# Mutating a minibinder against a cyanobacterial sugar transporter

The target was a sugar transporter from Cyanophyceae, possibly just one of its domains.

Target sequence: MTLLRLKPVGKRWVAPLPLLLALGLSSPTLPIAAAELRREAIAQAGPSSTGFETTLQDDAYILGSGDGLSLRFLAVEDLSGPLEILNDGTASLPLLGSVMLSGLTLSQASLWLETLYKNQLQRPDLLLSVVRPRPLRIAVVGEVERPGLYTLTTSEASTTQASVSISGPPTLVDAIQKAGGITSMANLQRVVVQRRLPGADSRFKRTRVDLLALVRDGDQLQNPLLFDGDTIKLERVAQEDASNSAKLAVTTLAPTQITVNVIGEVKSPGRLQVPASTPLMQAILAAGGVETWRAKTSQLELVRINRNGSAMRRQYRLDYNQGVSTASNPPLVDGDTVIVNRSRYAISADAIGAVSQPLSGLVNVLTLFRLLDSNN

Starting binder: MSDKDKAMKIFLDGFKEQYLFSWDWEDPDEGLNLTKEQEVEYQAKEAKKEYPEATEKHLEYFRKELKKAIS

A model of the two together, with the target as the first chain:
Amino acid sequence: MTLLRLKPVGKRWVAPLPLLLALGLSSPTLPIAAAELRREAIAQAGPSSTGFETTLQDDAYILGSGDGLSLRFLAVEDLSGPLEILNDGTASLPLLGSVMLSGLTLSQASLWLETLYKNQLQRPDLLLSVVRPRPLRIAVVGEVERPGLYTLTTSEASTTQASVSISGPPTLVDAIQKAGGITSMANLQRVVVQRRLPGADSRFKRTRVDLLALVRDGDQLQNPLLFDGDTIKLERVAQEDASNSAKLAVTTLAPTQITVNVIGEVKSPGRLQVPASTPLMQAILAAGGVETWRAKTSQLELVRINRNGSAMRRQYRLDYNQGVSTASNPPLVDGDTVIVNRSRYAISADAIGAVSQPLSGLVNVLTLFRLLDSNN
Amino acid sequence: MSDKDKAMKIFLDGFKEQYLFSWDWEDPDEGLNLTKEQEVEYQAKEAKKEYPEATEKHLEYFRKELKKAIS
């Protein structure tokens, strides 16, 4: 009867404010257990209240709508196959039809399915696993470079797709990195994770995380797993922390990859995904390098829109013999535009034999120039 | 024990596990700083809303198991 109802996620931030409403979350279940982290931080003589000092993610994982599963029967391989939990919390199962799975752990769902299959099979031994976890919708607010709502996945498969996507469940650090990293004004000792309790009520709980302990001491208990609908808030300090630990935290929590634009006289102009701090010259090489006779290699331009909305434009000379240098081969920042202008030779050749062929990158350059000029 | 009773207990255990991930975190609304006994009763009411077909015997099972887990 309750299978079609979306469970609202409650809200809790900062006493005494009773609400930031996080209604509209679709999943009645939370994907990953974090109880282990709380217990170890408090280490009391009380009983082992949760019993989930989980060693495997699947044992703690609560199934929800949108999860992709794999069902394997040990004795009857023909019945094995993929499942998906639908919006109503049910999955379509061979021989059983529609079965409610949302809200159960993987272990509970396996036990439930074995019980149901006893009516159909003499040996209903099965393995149930999560192969495509549902995306997590996380809010990151406060002192991050790009506050907002983010969709995180449990594996890098949705973003990297390659041979190696070995990432585990999304963590606090993953969300902060997705939001562009911390600002220099972030209070690293007052990072709040707020999580909704199950049920129809809008009840929340919150925990405080010390990112300095994570960064300085490697305290992995300060990097909790995230659940769908979690909110992460980084508070502002009154005064910037100039310590080496704070500087290390900014670097450590920064995104690992950035998006840059390379336009003009390069072989493959466009948006590029490159490692963070990729030098200007390496970004040009990643775009296929310059066309030697067409490019004005003495006039490479770097355009950057600063966080306050102002723009910076600087000229550089192509010199592959230079390492990383603030003066000649600077590291790039997310959103930078690199412009390789045409040489006088290429301008003349195009004028003699060309029809109008506006490059899409050239149009963008003119737009940027007008923006830069207007901001002065 | 009937199949319906077994099913209800399984789903109530699932509801319990969902709560247990964060049960000992801070409550930002200080007016809801409940005792453990109050938490058990609060969550039993929420479980009944989620599974209206739960009988009082099912809810006593839920209270017992949750109380055991957070004690």
């Amino acid at each position: 009867m309750t299978l079609l109802r979306l469970k609202p996620v409650g809200k809790r931030w900062v006493a005494p404010l009773p609400l930031l409403l996080a209604l509209g979350l679709s999943s009645p279940t939370l994907p990953i257990a974090a109880a282990e982290l709380r217990r170890e931080a408090i280490a009391q003589a009380g009983p082992s209240s949760t019993g989930f000092e989980t060693t495997l993610q699947d044992d703690a994982y609560i199934l929800g709508s949108g999860d992709g599963l794999s069902l394997r029967f040990l004795a009857v391989e023909d019945l094995s196959g993929p499942l998906e939990i639908l919006n109503d919390g049910t999955a379509s199962l061979p021989l059983l039809g529609s079965v409610m799975l949302s809200g159960l752990t993987l272990s509970q769902a396996s036990l439930w399915l074995e019980t149901l299959y006893k009516n159909q099979l003499q040996r209903p031994d099965l393995l149930l696993s999560v192969v495509r976890p549902r995306p997590l919708r996380i809010a990151v607010v406060g002192e991050v470079e790009r506050p907002g709502l983010y969709t995180l996945t449990t594996s890098e498969a949705s973003t990297t797709q390659a041979s190696v996507s070995i990432s585990g469940p999304p963590t606090l650090v993953d969300a902060i990195q997705k939001a562009g990293g911390i600002t220099s004004m972030a209070n690293l000792q007052r990072v709040v994770v707020q999580r909704r309790l199950p049920g129809a009520d809008s009840r929340f709980k919150r925990t405080r995380v010390d990112l300095l302990a994570l960064v300085r001491d490697g305290d992995q208990l300060q990097n909790p797993l995230l659940f769908d609908g979690d909110t992460i808030k980084l508070e502002r300090v009154a005064q910037e922390d100039a310590s080496n630990s704070a500087k290390l935290a900014v670097t450590t929590l920064a995104p690992t990859q950035i998006t840059v634009n390379v336009i003009g006289e390069v072989k493959s102009p466009g948006r590029l995904q490159v490692p963070a701090s990729t030098p200007l010259m390496q970004a040009i090489l990643a775009a296929g390098g310059v066309e030697t006779w067409r490019a004005k290699t003495s006039q490479l331009e770097l355009v950057r829109i600063n966080r306050n909305g102002s723009a910076m434009r600087r000229q550089y000379r192509l010199d592959y013999n230079q390492g990383v240098s603030t003066a000649s081969n600077p590291p790039l920042v997310d959103g930078d535009t690199v412009i390789v202008n045409r040489s006088r030779y290429a301008i003349s050749a195009d004028a003699i034999g060309a029809v109008s062929q506006p490059l899409s990158g050239l149009v963008n350059v003119l737009t940027l120039f007008r923006l830069l000029d207007s901001n002065n | 024990m009937s199949d319906k009773d077994k099913a209800m207990k399984i789903f109530l255990d699932g509801f319990k596990e969902q709560y247990l991930f964060s049960w000992d975190w801070e409550d930002p609304d200080e007016g809801l700083n409940l005792t453990k006994e109050q938490e058990v009763e609060y969550q039993a009411k929420e479980a009944k809303k989620e599974y209206p077909e739960a009988t009082e015997k099912h809810l006593e099972y839920f209270r017992k198991e949750l109380k055991k887990a957070i004690s």

All structures and outcomes here were computed rather than measured, with each effect inferred by comparing predicted interfaces.

## E17R and Y51V

With E17R and Y51V, predicted binding got far worse than for the starting design, the initial baseline. In the binder's first helix, E17 had only grazed the target's T105 and Q108, while loop residue Y51 had no stable contact. The mutant could not be placed reliably on the target, a loss those sparse contacts do not explain.

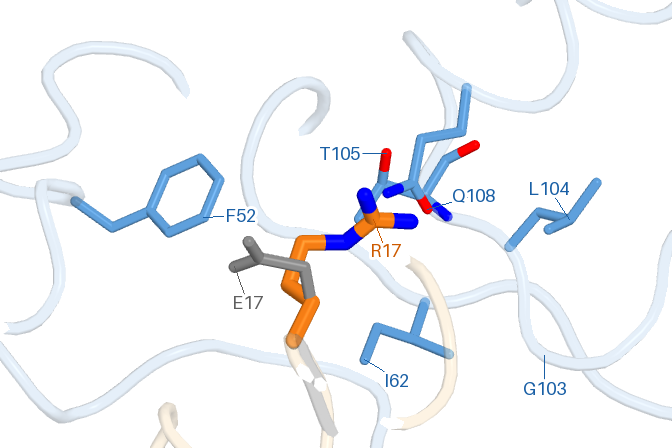
E17R overlaid on the baseline pose, with the old side chain gray, the new one orange and target residues, including T105 and Q108, blue. In every panel, a dashed line is a polar contact in that particular model; a bond that most other predictions lack is treated as absent in the text.

## F21E, E30N and A69I

Built from the same baseline, this mutant was predicted to be much the weaker binder and had no dependable pose. The binder's F21, in the first helix, had rested against the target's A60, I62 and F227, whereas E30 and A69 made no lasting contact. A charge on that hydrophobic patch may have been costly, although F21E was not tested alone.

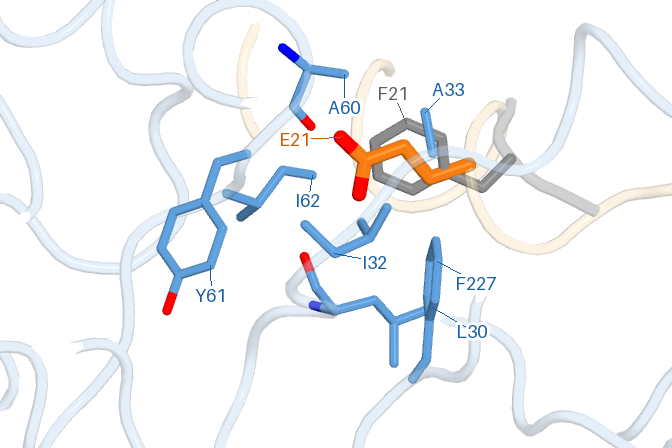
F21E overlaid on the baseline pose, with target residues A60, I62 and F227.

## F11V and Y51E

Between this mutant and the baseline, the predicted advantage went heavily to the baseline. F11 in the first helix had lain against the target's M100 and L104, and no convincing complex emerged after the mutations. Valine may be too short to reach that surface, but Y51E could also have contributed.

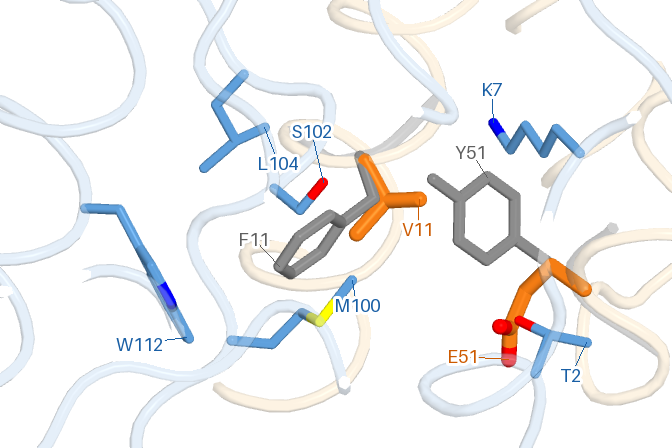
F11V and Y51E overlaid on the baseline pose, with target residues including M100, L104 and W112.

## S22A, W25F and E46L

This mutant was predicted to bind less tightly than the baseline. The binder's loop residue W25 had nestled among the target's V193, R195, K205, R206 and T207, with a backbone hydrogen bond to K205. F25 held no consistent contact, suggesting that this site needs the larger ring.

In the second helix, L46 gave up E46's hydrogen bonds to the target backbone at A200 and D201. The binder's A22 sat more snugly against the target's R195 and L197 than serine had, but the pose shifted and binder Q18 lost its hydrogen bond to target G103.

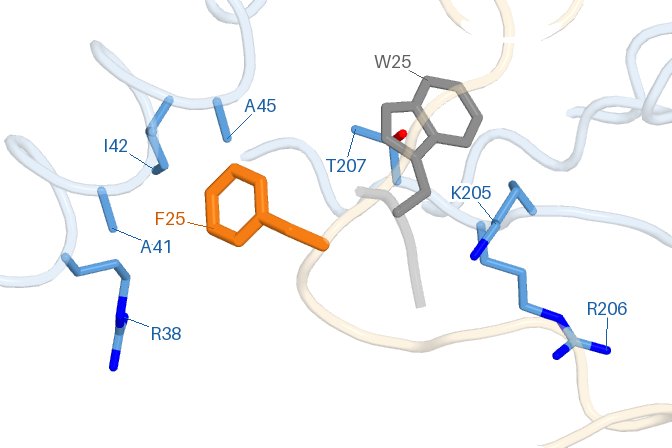
W25F with target residues including K205, R206 and T207.

## F15D and E17M

F15D with E17M was likely a large setback, leaving the binder's placement uncertain. Both positions lie in the first helix, where E17 was peripheral but F15 had covered the target's P198 and G199. Aromatic rings stack well on proline, and a small, charged aspartate was probably a poor substitute.

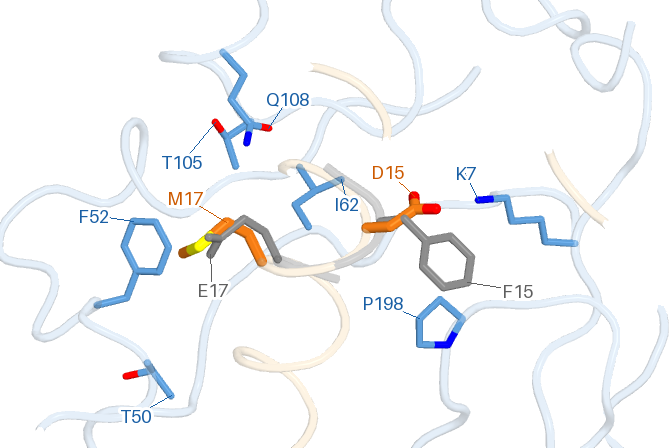
F15D and E17M overlaid on the baseline pose, with target residues including T105, Q108 and P198.

## Y19R and A69G

When it came to Y19R and A69G, predicted binding fell sharply and no clear pose remained. The first helix's Y19 had leaned on the target's L197 and P198, a nonpolar surface that may suit a charged side chain poorly. A69 had no steady contact, though glycine could have loosened the binder's third helix.

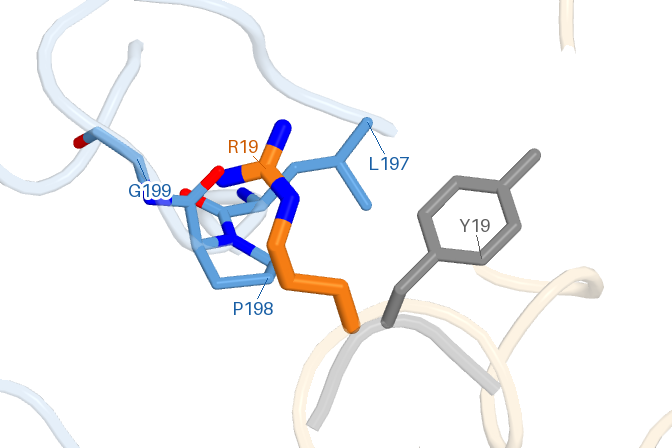
Y19R overlaid on the baseline pose, with target residues L197, P198 and G199.

## S22Y and Y42M

The S22Y and Y42M mutant was modelled as a far weaker binder than the baseline, without a reliable pose. The small loop residue S22 had just brushed the target's R195, L197 and K205, so tyrosine may have crowded that spot. In the second helix, Y42 had lain against target R203 and hydrogen-bonded to target D201, and methionine lacks both its ring and its hydroxyl.

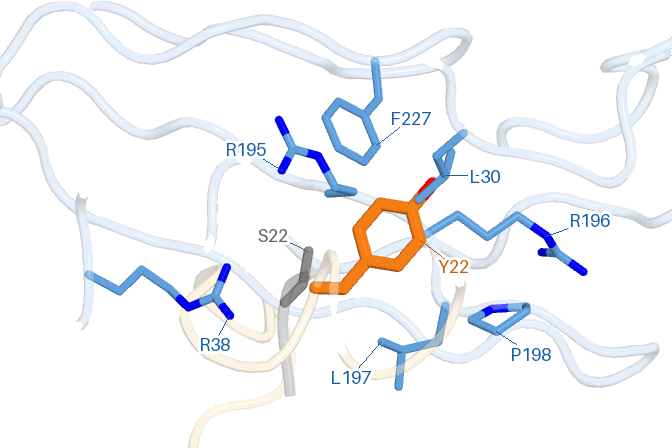
S22Y overlaid on the baseline pose, with target residues including R195 and L197.

## D24N, E26I and D27A

Against this triple loop mutant, the baseline won the predicted comparison by a wide margin. The binder's E26 and D27 had formed salt bridges with the target's R206 and R203, respectively, while D24 only skimmed target R39. E26 had also paired its backbone with that of R206. The mutant found no settled position, plausibly because it lacked the negative charges that complemented this basic stretch.

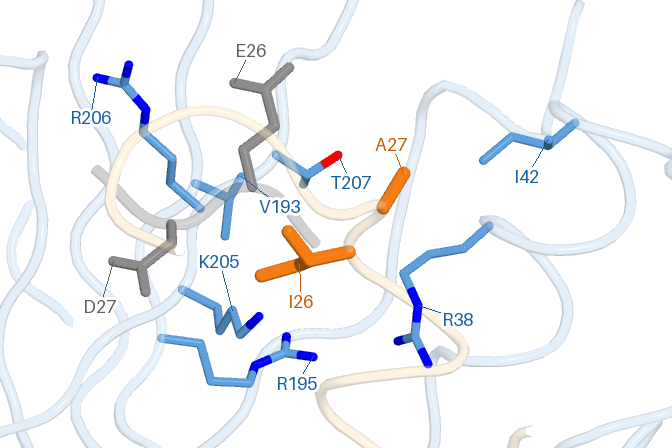
E26I and D27A overlaid on the baseline pose, with target residues including K205 and R206.

## Y19E and L34T

This mutant was expected to bind far less tightly than the baseline and could not be confidently positioned. The binder's loop residue L34 had made only glancing contact with target R203, while Y19 had sat against target L197 and P198. Both charges had now fared badly at position 19, hinting that nonpolar packing mattered there, though neither was tested alone.

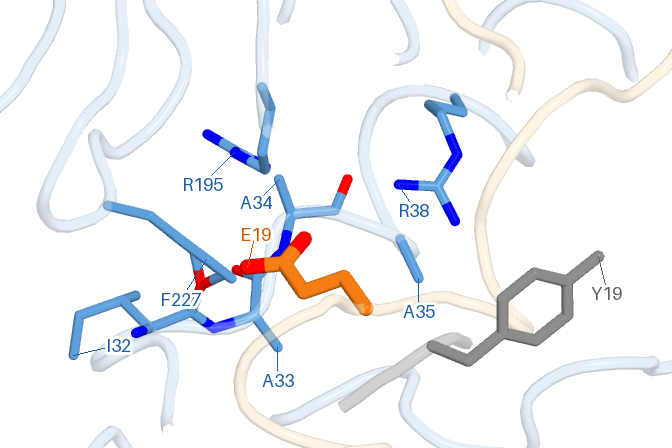
Y19E overlaid on the baseline pose, with target residues including R38, R195 and F227.

## S22W, D27E and L32Q

These loop mutations were likely a major step backward, and they yielded no trustworthy pose. As with tyrosine, tryptophan at binder position 22 may have been too bulky beside the target's R195 and L197. D27E kept the charge but lengthened the side chain that had bridged to target R203, a residue the binder's L32 had touched only lightly.

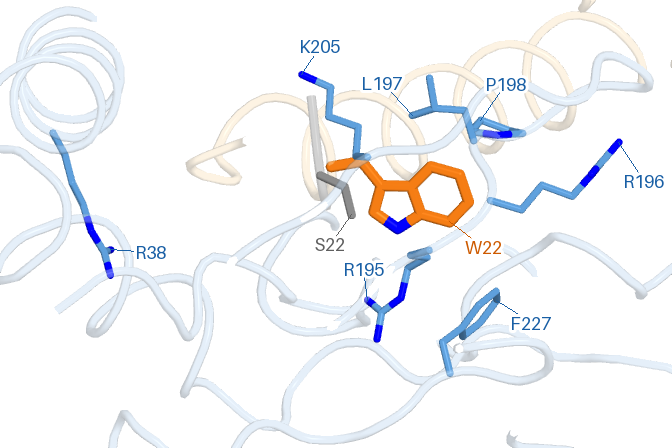
S22W with target residues including R195, L197 and K205.

## L20H and E26Q

With L20H and E26Q, modelled binding got much worse and the complex became ill-defined. L20, in the first helix, had scarcely reached the target's A35. Glutamine at binder position 26 keeps glutamate's shape but cannot form its salt bridge with target R206, so the missing charge is a reasonable suspect.

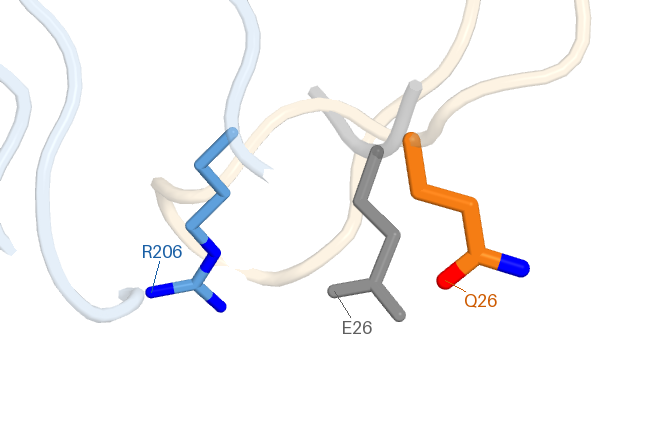
E26Q overlaid on the baseline pose, with target residue R206.

## F11H and L32F

Built from the still unchanged starting design, this mutant was predicted to be the stronger binder. H11 kept the packing that F11 had against the target's M100 and L104 and added a hydrogen bond to the M100 backbone. In the binder's loop, F32 settled against target R203, which leucine had only grazed, possibly helped by the attraction between aromatic rings and arginine.

The pose also shifted, and either mutation could account for the gain. Both were carried into the new baseline.

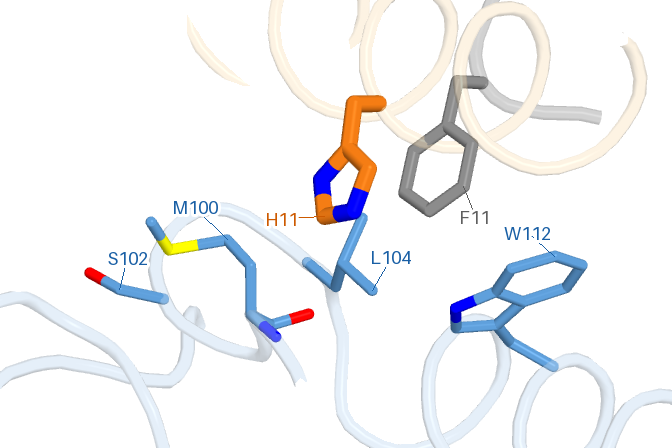
F11H with target residues M100, S102, L104 and W112.

## L20A, E39D and K68F

Between this mutant and the new baseline, predicted binding favored the baseline. E39 in the second helix had formed salt bridges with the target's R203 and K205, but the shorter D39 reached only R203. A20 lost a faint contact with target R5, and position 68 in the third helix had no regular partner before or after.

The pose moved, giving binder S22 a hydrogen bond to target R195. Aspartate's shorter reach may have contributed to the decline, and none of these mutations was kept.

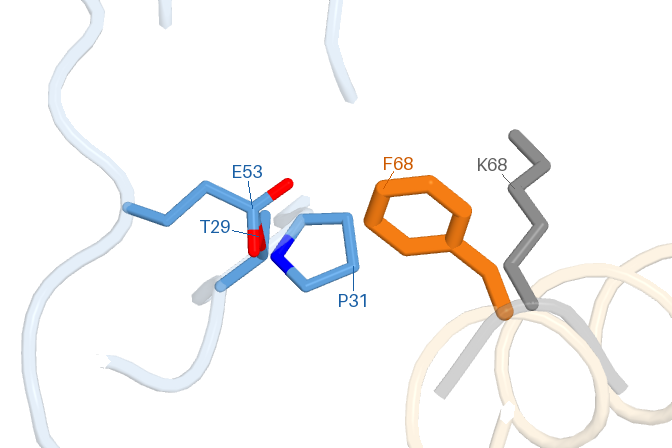
K68F with target residues T29, P31 and E53, with the old binder overlaid on the new pose.

## F15L, L34Y and Y42D

This mutant was predicted to bind much less tightly than the baseline, with no credible pose. It removed the binder's F15 ring from the target's P198 and G199, and its Y42 ring from target R203. D42 may also have repelled target D201, the tyrosine's former hydrogen-bond partner. L34 had hardly touched the target, leaving the role of L34Y unclear.

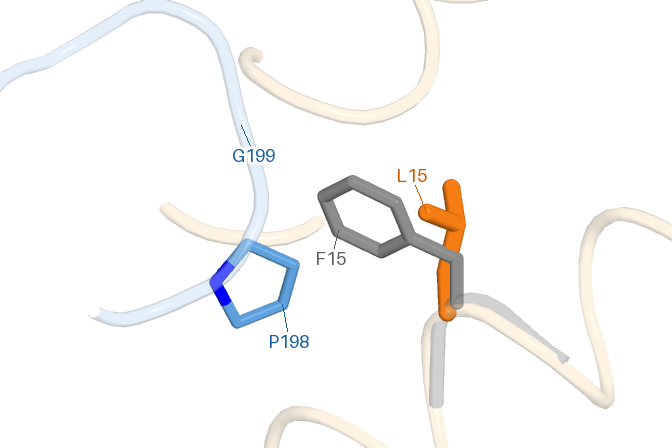
F15L overlaid on the baseline pose, with target residues P198 and G199.

## A7G, E17S and F21Q

These first-helix mutations were likely an improvement, and they were carried forward together. S17 hydrogen-bonded to the target's Q108, which E17 had merely brushed. Q21 gave up phenylalanine's packing against target A60 and I62 but stayed against F227. It also hydrogen-bonded to the A60 backbone and, through its own backbone, to target R195. Glutamine can donate a hydrogen bond where glutamate cannot, which may partly explain the contrast with F21E.

G7 kept little of alanine's contact with target W112. As the pose shifted, binder K6 moved from target W112 to a hydrogen bond with T115, near the like-charged K118. The binder also lost H11's packing against M100 and E39's salt bridge to K205, so that bridge was apparently dispensable in this pose.

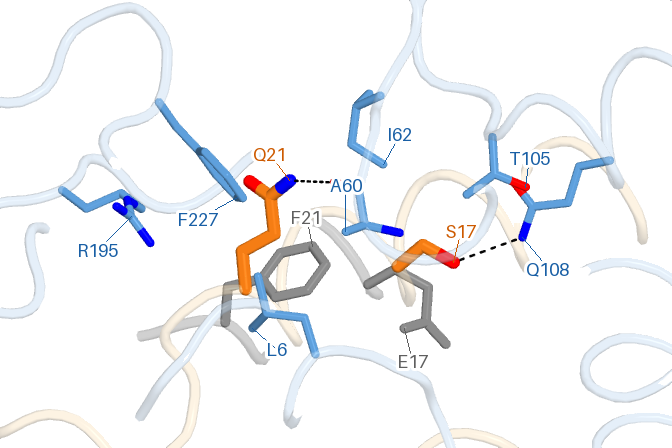
F21Q and E17S with target residues including A60, Q108, R195 and F227.

## The final design

The best design combined A7G, F11H, E17S, F21Q and L32F. Its predicted binding was far better than that of the starting binder, and its interface was modelled with confidence.

Final sequence: MSDKDKGMKIHLDGFKSQYLQSWDWEDPDEGFNLTKEQEVEYQAKEAKKEYPEATEKHLEYFRKELKKAIS

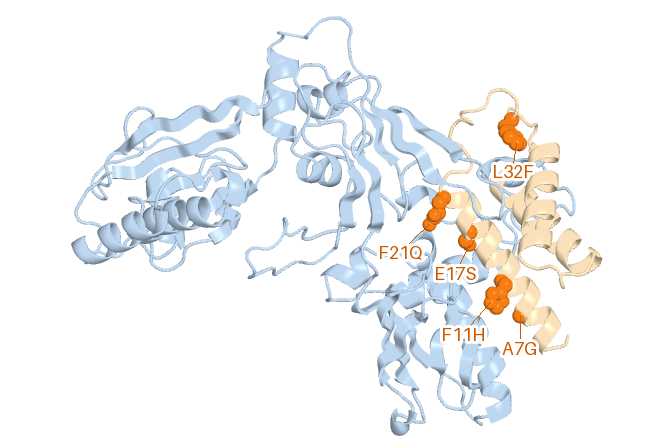
The whole final complex, with the target pale blue, the binder pale orange and side chains that differ from the start as orange spheres.

## What this target wants from a binder

Because mutations always came in groups, preferences at single positions remain inferences. Along the binder's first helix, the predictions favored nonpolar packing mixed with neutral hydrogen bonding. I10 lay against the target's L104 and W112, while the aromatic F15 and Y19 gathered around target P198. H11, Q18 and Q21 bonded to the target's backbone, and the small S17 to its Q108.

In the binder's loop and second helix, the predictions favored aromatic and acidic side chains facing the target's basic stretch from R203 to R208. W25 spread across the strands, F32 and Y42 met R203, and E26, D27 and E39 supplied salt bridges. E46 added hydrogen bonds to the neighboring target backbone.

The mutants that the predictions disfavored suggest what to avoid in the binder: charges at 15, 19 or 21, a short side chain at 11, bulk at 22, a smaller ring at 25, loss of the tyrosine at 42, and removal of the negative charges at 26 and 27.